Nanobody design against superoxide reductase

The target was superoxide reductase from Eubacteriales: MTNGNMKKMRFYRCPACGNLLFSTDDADVTCCGAKLTNLVMHKPDEENALQIEHSDGEWYITAPHEMHREHYISFVAFLAGDTMIVKKQYPEWGLDVRLPYIRHGMLLWYCTRDGLFYQNI

The starting nanobody, numbered sequentially along its chain, was: EVQLQASGGGLVQAGGSLRLSCAASRSISDFRNVGWYRQAPGKQRELVASIFRRGRTVYPDSVKGRFAISRDNAENTVYLQMNSLKPEDTAVYYCNTLTADFRLFWGQGTQVTVSS

Modelled complex:
Amino acid sequence: MTNGNMKKMRFYRCPACGNLLFSTDDADVTCCGAKLTNLVMHKPDEENALQIEHSDGEWYITAPHEMHREHYISFVAFLAGDTMIVKKQYPEWGLDVRLPYIRHGMLLWYCTRDGLFYQNI
Amino acid sequence: EVQLQASGGGLVQAGGSLRLSCAASRSISDFRNVGWYRQAPGKQRELVASIFRRGRTVYPDSVKGRFAISRDNAENTVYLQMNSLKPEDTAVYYCNTLTADFRLFWGQGTQVTVSS
């Protein structure tokens, strides 16, 4: 049986170039000449929590988090059913992400200082 | 279950000061964070200051050094001191909080208008 469950998704960040990489199951992943390790997902703390709203038929995601070049949220991902959506984020602007309103998904985000976080929504 | 009342807006000359207040209907001691946001017509809502439960603060470069967020747990109130105001600071200002159980609550906005 092939796995349709998005919970087997693996995430990687290259420390040399900053690329976000992912695989649908266990994999050997290399970037910039180095083998990457699967990122560990953490529950958010007070500084890394996102603000999640249902607004006009969408999930609307913002945060009180820093968004400076040295410390920011660099992507937000949403896993729902058989779909993954990734929204790249930029340090010059605050976090402002809109996603389809699909219940029972997993929100993931990467803080350049503190790593990968998740929250079921 | 949490009501936030934002107040203190008004009309002020450029270079002037205002202090905004965000009064909560219950204790704020366990709020994960409290933030102030602003939205001018035709623009996205943007963060202008946040304070976390342990006291760390965050400001975007556009207001750093001019705005200061502070918390008074005894009064269940968070303040935004805005100094050296510029016409670009004209907007509706909103406060919000994320509670210990990750629920988000917003106050109604208060208008700040800075004349040149």

All structures and binding outcomes here were predicted by computer, and none was measured in an experiment.

The starting nanobody served as the initial reference. The first step changed Tyr59 to Thr in CDR2, where the tyrosine only grazed the target's His68. Predicted binding was about the same. The threonine made no lasting contact, suggesting that this position contributed little, and the reference was kept.

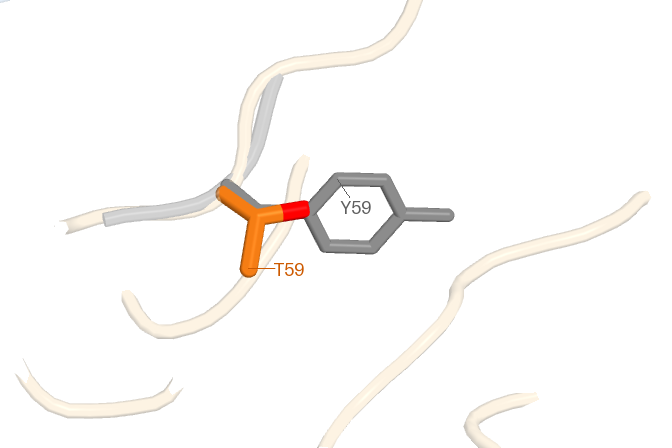
Tyr59 to Thr, with the old side chain gray and the new one orange; target residues, blue in these close-ups, are too distant to appear. These views use one predicted model apiece and draw its polar contacts as dashes; some don't hold up in repeat predictions, and the text doesn't count them.

The next step combined Asn33 to Met in CDR1 with Phe52 to Leu and Val58 to His in CDR2. On the target, Asn33 had rested against Pro64, Phe52 against Glu46, Glu47 and Pro64, and Val58 against Glu66. The variant was a far poorer predicted binder and could not be placed reliably. Losing the broad phenylalanine ring may have mattered, but the replacements were not tested separately.

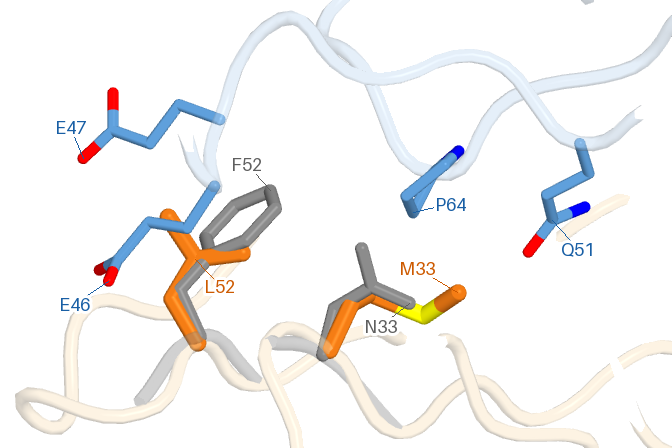
Asn33 to Met and Phe52 to Leu, overlaid on the reference pose near target Glu46, Glu47 and Pro64.

Val58 to Ile then enlarged the side chain lying against target Glu66 by one carbon. Predicted binding was weaker. The isoleucine leaned on target His65 instead, while the binder's Asn33 lost its contact with target Pro64 and its Ser50 lost a hydrogen bond to that proline's backbone. In this setting, the added bulk apparently disturbed the fit around the proline.

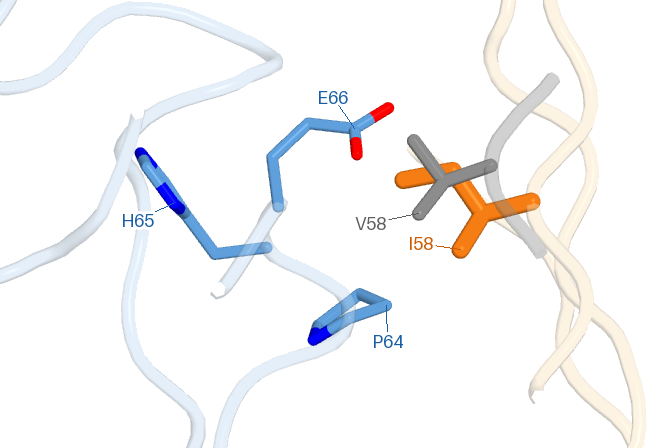
Val58 to Ile beside target Pro64, His65 and Glu66.

The following step made one replacement in each CDR: Arg32 to Lys, Ser50 to Leu and Phe102 to Tyr. Arg32 had touched target Glu46, Ser50 had packed against Pro64 and hydrogen-bonded to its backbone, and Phe102 had covered Pro44 and Ala49. Predicted binding became much weaker. The nanobody adopted a different pose, with Leu50 against target Pro15 and Ala16, Tyr102 against Cys17, and Lys32 without a stable partner. Leucine is bulkier than serine and lacks its hydroxyl, which offers one possible explanation.

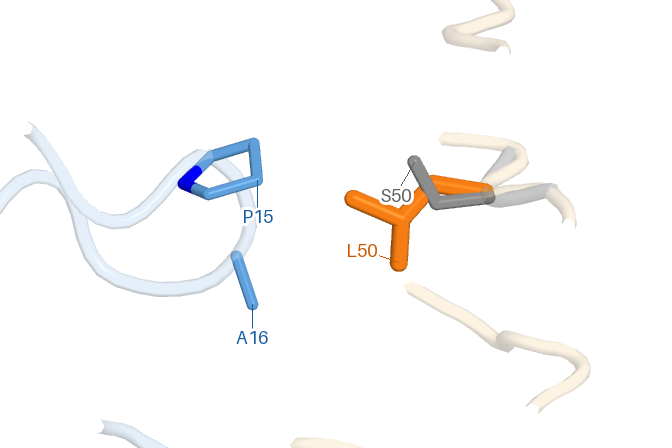
Ser50 to Leu near target Pro15 and Ala16, with the old binder overlaid on the new pose.

Arg32 to Leu, Asn33 to Tyr and Phe102 to Leu came next, altering the residues that met target Glu46, Pro64, and Pro44 with Ala49, respectively. This variant was a better predicted binder and became the reference. Leu32 still lay against Glu46, and Leu102 against Pro44. Tyr33 spanned target Ala49, Gln51 and Pro64 and hydrogen-bonded to the Ala49 backbone. Elsewhere in the binder, Arg54 gained a salt bridge to Glu46, Arg56 packed against Glu66, and Leu98 met Ala49. A tyrosine can cover a surface while anchoring its hydroxyl, which plausibly helped, although the gain belonged to the replacements as a group.

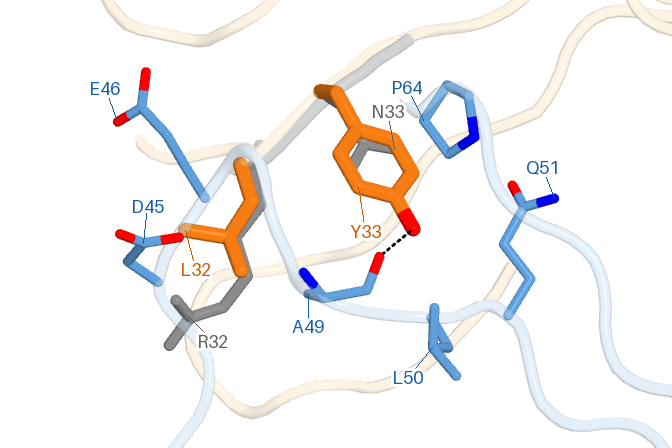
Asn33 to Tyr and Arg32 to Leu among target Glu46, Ala49, Gln51 and Pro64.

In CDR2 of the new reference, Arg54 engaged target Glu46 through packing, a backbone hydrogen bond and the salt bridge. Changing Arg54 to Lys left predicted binding essentially unchanged, and the reference stood. Lysine kept the packing and hydrogen bond without the bridge, so that ion pair seemed dispensable.

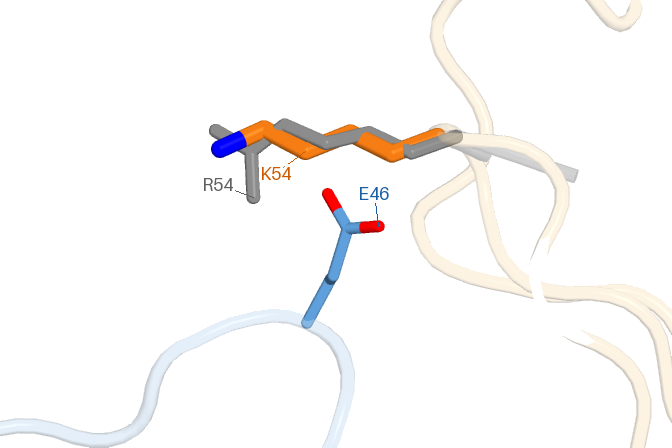
Arg54 to Lys beside target Glu46.

Arg54 to Glu reversed the charge facing the same target glutamate. The result was a poorer predicted binder. Packing and the backbone hydrogen bond survived, but Glu54 brought a negative charge close to Glu46. Since lysine had lost the salt bridge harmlessly, repulsion was the likelier cause.

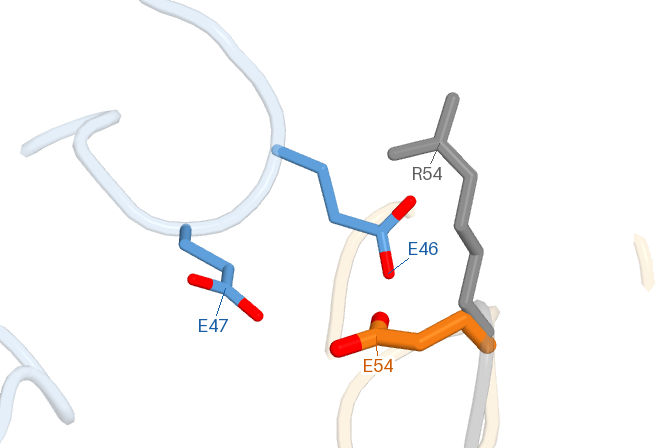
Arg54 to Glu near target Glu46 and Glu47.

Another step changed Asn96 to Lys at the base of CDR3, where the asparagine hydrogen-bonded to target Gln51. Predicted binding was far weaker. Lysine also bonded to Gln51, but the pose shifted: the binder's Tyr33 lost its hold on target Ala49, and framework Arg45 lost its salt bridge to target Glu53. The longer, charged side chain probably could not fit without displacing its neighbors.

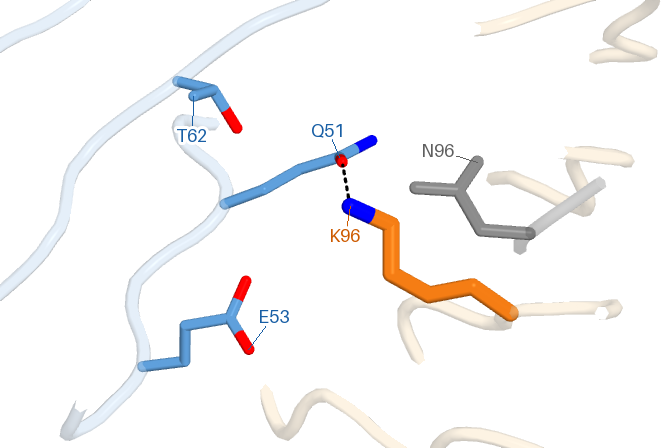
Asn96 to Lys near target Gln51, Glu53 and Thr62.

Leu98, also in CDR3, rested on target Ala49. The replacement Leu98 to Asp gave a much poorer predicted binder, for which no dependable pose emerged. Burying a carboxylate against a methyl group would cost hydration without supplying a charged partner, and the acidic target residues nearby may have added repulsion.

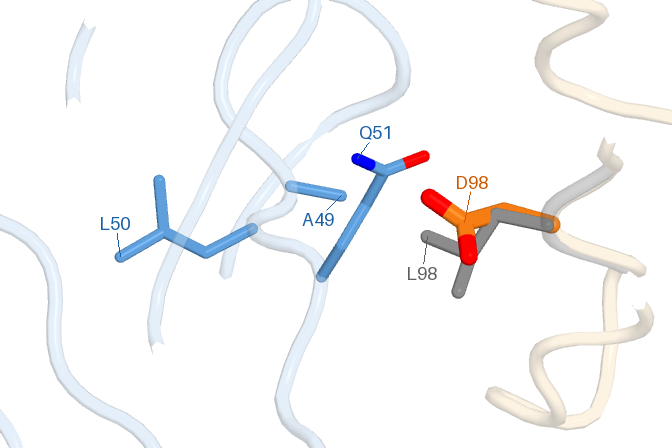
Leu98 to Asp, overlaid on the reference pose near target Ala49, Leu50 and Gln51.

Val58 to Ile was then tried in the reference containing Leu32, Tyr33 and Leu102, with the valine still against target Glu66. Predicted binding was stronger, and the replacement was carried forward. Isoleucine stayed on Glu66 this time, although the binder's Arg56 no longer packed against target Glu47. The contacts did not fully explain the gain, but the contrast with the earlier attempt showed that a replacement's effect can depend on the rest of the binder.

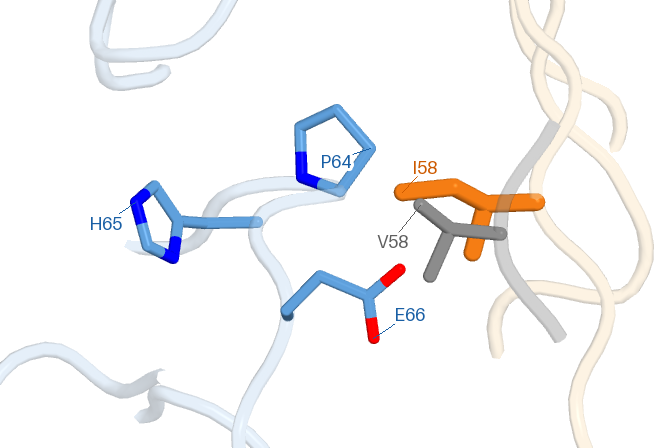
Val58 to Ile in the Tyr33 background, beside target Pro64, His65 and Glu66.

Arg54 to Lys was repeated in this reference, where the arginine packed against target Glu46 and shared a backbone hydrogen bond with it. The variant was an equally good predicted binder. Lysine preserved both interactions, suggesting that either basic residue could serve, and arginine was retained.

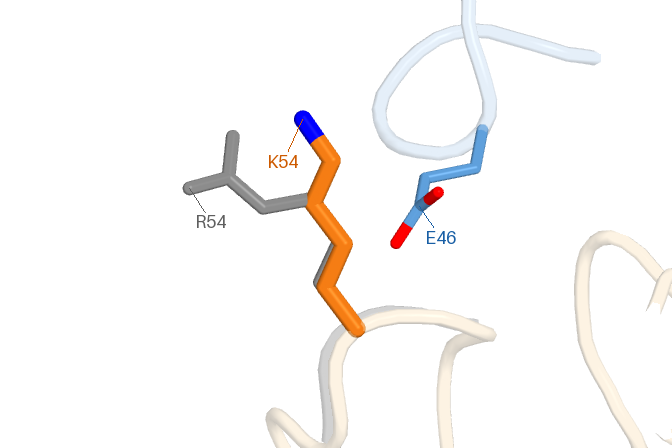
Arg54 to Lys in the Ile58 background, beside target Glu46.

Phe31 to Met altered a CDR1 residue that had no persistent contact with the target. Predicted binding hardly moved. Methionine likewise stayed clear of the target, and the reference was unchanged.

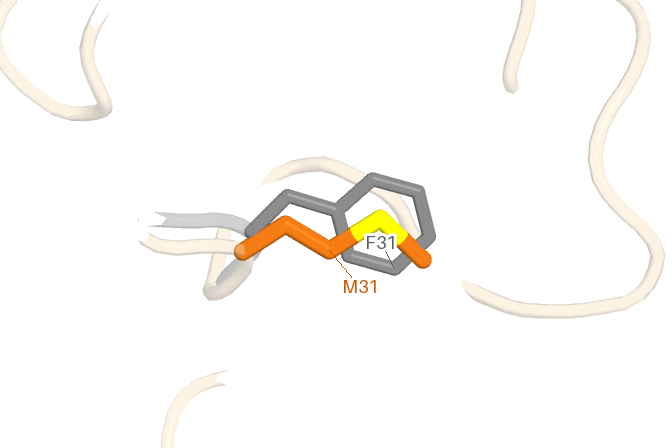
Phe31 to Met, with no target residue close enough to be drawn.

The next step joined Leu32 to Ile, Tyr33 to Arg and Phe52 to Tyr. Leu32 had met target Glu46, Tyr33 had bonded to Ala49 and covered it along with Gln51 and Pro64, and Phe52 had lain across Glu46, Glu47 and Pro64. Predicted binding was much weaker, and the pose was uncertain. Both rings against Pro64 had been exchanged for more polar side chains, which may have suited it badly, though no single cause was isolated.

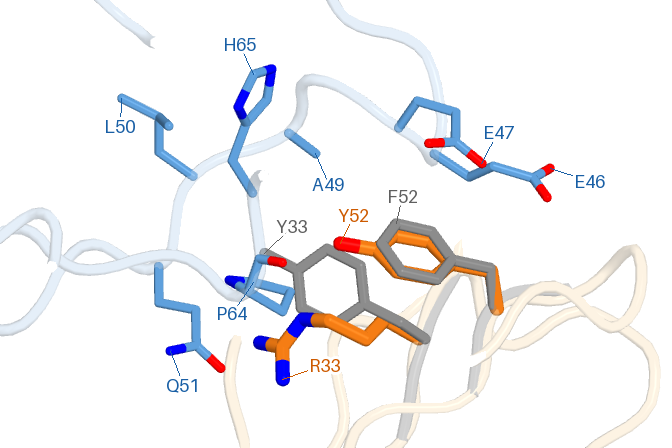
Tyr33 to Arg and Phe52 to Tyr, overlaid on the reference pose near target Glu46, Glu47, Ala49 and Pro64.

Tyr33 to Gly was then combined with Ile58 to Val and Leu98 to Phe. This removed the ring spanning target Ala49, Gln51 and Pro64, shortened the residue on Glu66 and enlarged the one on Ala49. The variant was a far poorer predicted binder with no trustworthy placement. Glycine may have left a gap that a larger residue at position 98 could not fill.

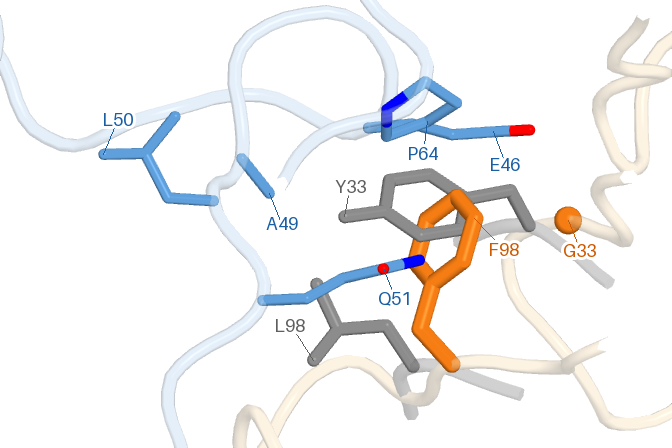
Tyr33 to Gly and Leu98 to Phe near target Ala49, Gln51 and Pro64.

Another combination comprised Leu32 to Asp, Tyr33 to Phe and Leu98 to Ala. The old residues had supplied packing on target Glu46, the hydrogen bond to the Ala49 backbone, and packing on Ala49, respectively. Much weaker binding was predicted, again without a reliable pose. An acid facing Glu46, a missing hydroxyl and a shortened nonpolar side chain could each have contributed.

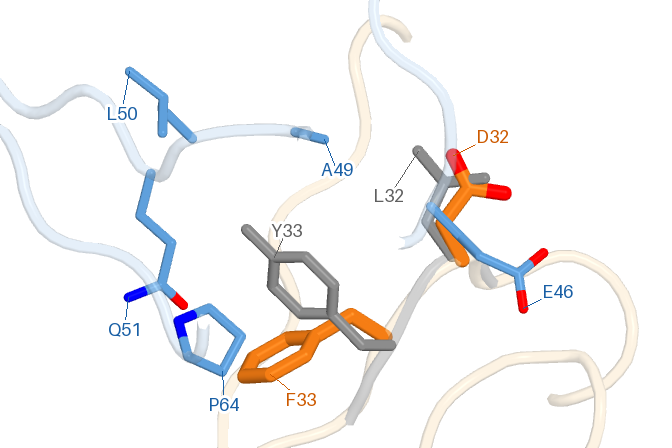
Tyr33 to Phe and Leu32 to Asp, overlaid on the reference pose near target Glu46, Ala49 and Pro64.

Leu32 to Arg restored the starting residue at a position lying against target Glu46. This made a much poorer predicted binder. Rather than forming a salt bridge with Glu46, the arginine hydrogen-bonded to the backbone of target Pro44. In the binder, Tyr33 lost its grip on Ala49, Ser50 stopped packing on Pro64, and Arg56 came near the like charge of target Arg113. Leucine thus seemed to support the fit of its neighbors, which mattered more than an opposite charge near Glu46.

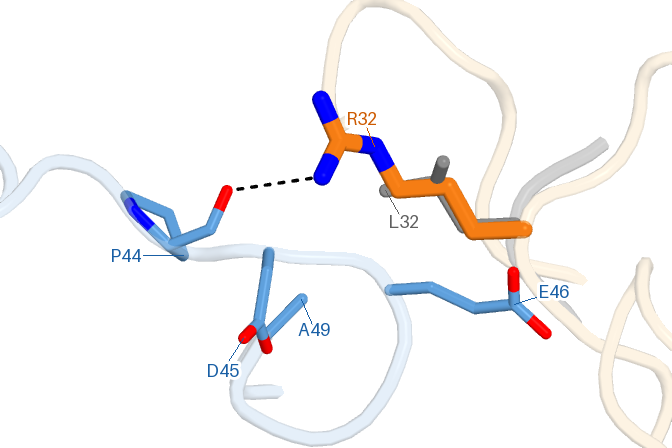
Leu32 to Arg near target Pro44, Asp45, Glu46 and Ala49.

A further step combined Leu32 to Ile, Phe52 to Gln and Leu102 to Phe. On the target, Leu32 had touched Glu46, Phe52 had covered Glu46, Glu47 and Pro64, and Leu102 had met Pro44 and Gln119. Predicted binding was far weaker. Ile32 kept Glu46 and Phe102 lay on Pro44 and Ala49, but Gln52 only brushed Glu47. The binder's Tyr33 left Ala49 and bonded to Gln51, while its Arg53 lost a backbone hydrogen bond to Glu46. Removing the ring at position 52 was a plausible cause, though the other replacements may have shared in the effect.

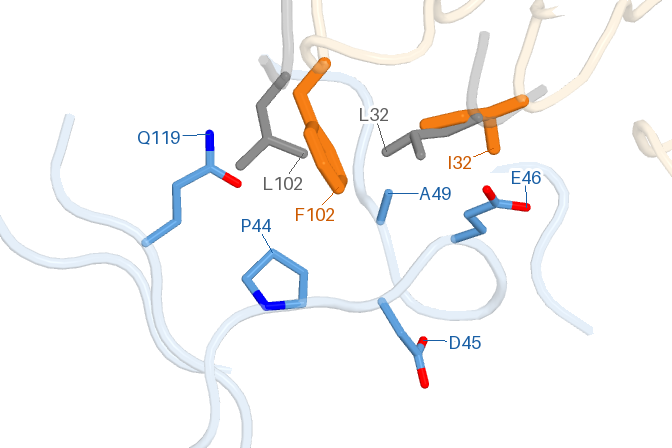
Leu102 to Phe and Leu32 to Ile near target Pro44, Glu46, Ala49 and Gln119.

The best design carried Arg32 to Leu, Asn33 to Tyr, Val58 to Ile and Phe102 to Leu. It was a far better predicted binder than the starting nanobody, with a confidently modelled interface. Its sequence was: EVQLQASGGGLVQAGGSLRLSCAASRSISDFLYVGWYRQAPGKQRELVASIFRRGRTIYPDSVKGRFAISRDNAENTVYLQMNSLKPEDTAVYYCNTLTADLRLFWGQGTQVTVSS

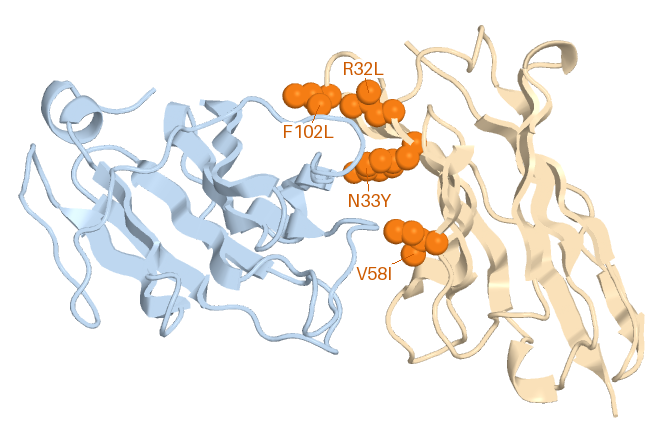
The final complex, with the target pale blue, the binder pale orange and side chains that differ from the start shown as orange spheres.

Taken together, the predictions favored close nonpolar packing on this acidic target site, supported by well-placed hydrogen bonds. At the center, they favored binder Tyr33 across target Ala49, Gln51 and Pro64, and Phe52 across Glu46, Glu47 and Pro64, although neither was changed alone. Around these they favored Leu32 on Glu46, Leu98 on Ala49, Leu102 on Pro44 and Gln119, and, once Leu32, Tyr33 and Leu102 were present, Ile58 on Glu66. A compact, neutral Asn96 suited target Gln51, and either arginine or lysine served at binder position 54.

Other modelled contacts were never varied: binder Arg53 and Arg56 paired with the target's loop glutamates, Leu47 lay on Pro64, and Tyr37, Arg45, Leu104 and Trp106 held the strand bearing Gln51 and Glu53. Binder positions 31 and 59 appeared to matter little. The predictions argued against acids at 54 or 98, lysine at 96 and a return to arginine at 32, and, less certainly, against enlarging Ser50 or giving up either central ring.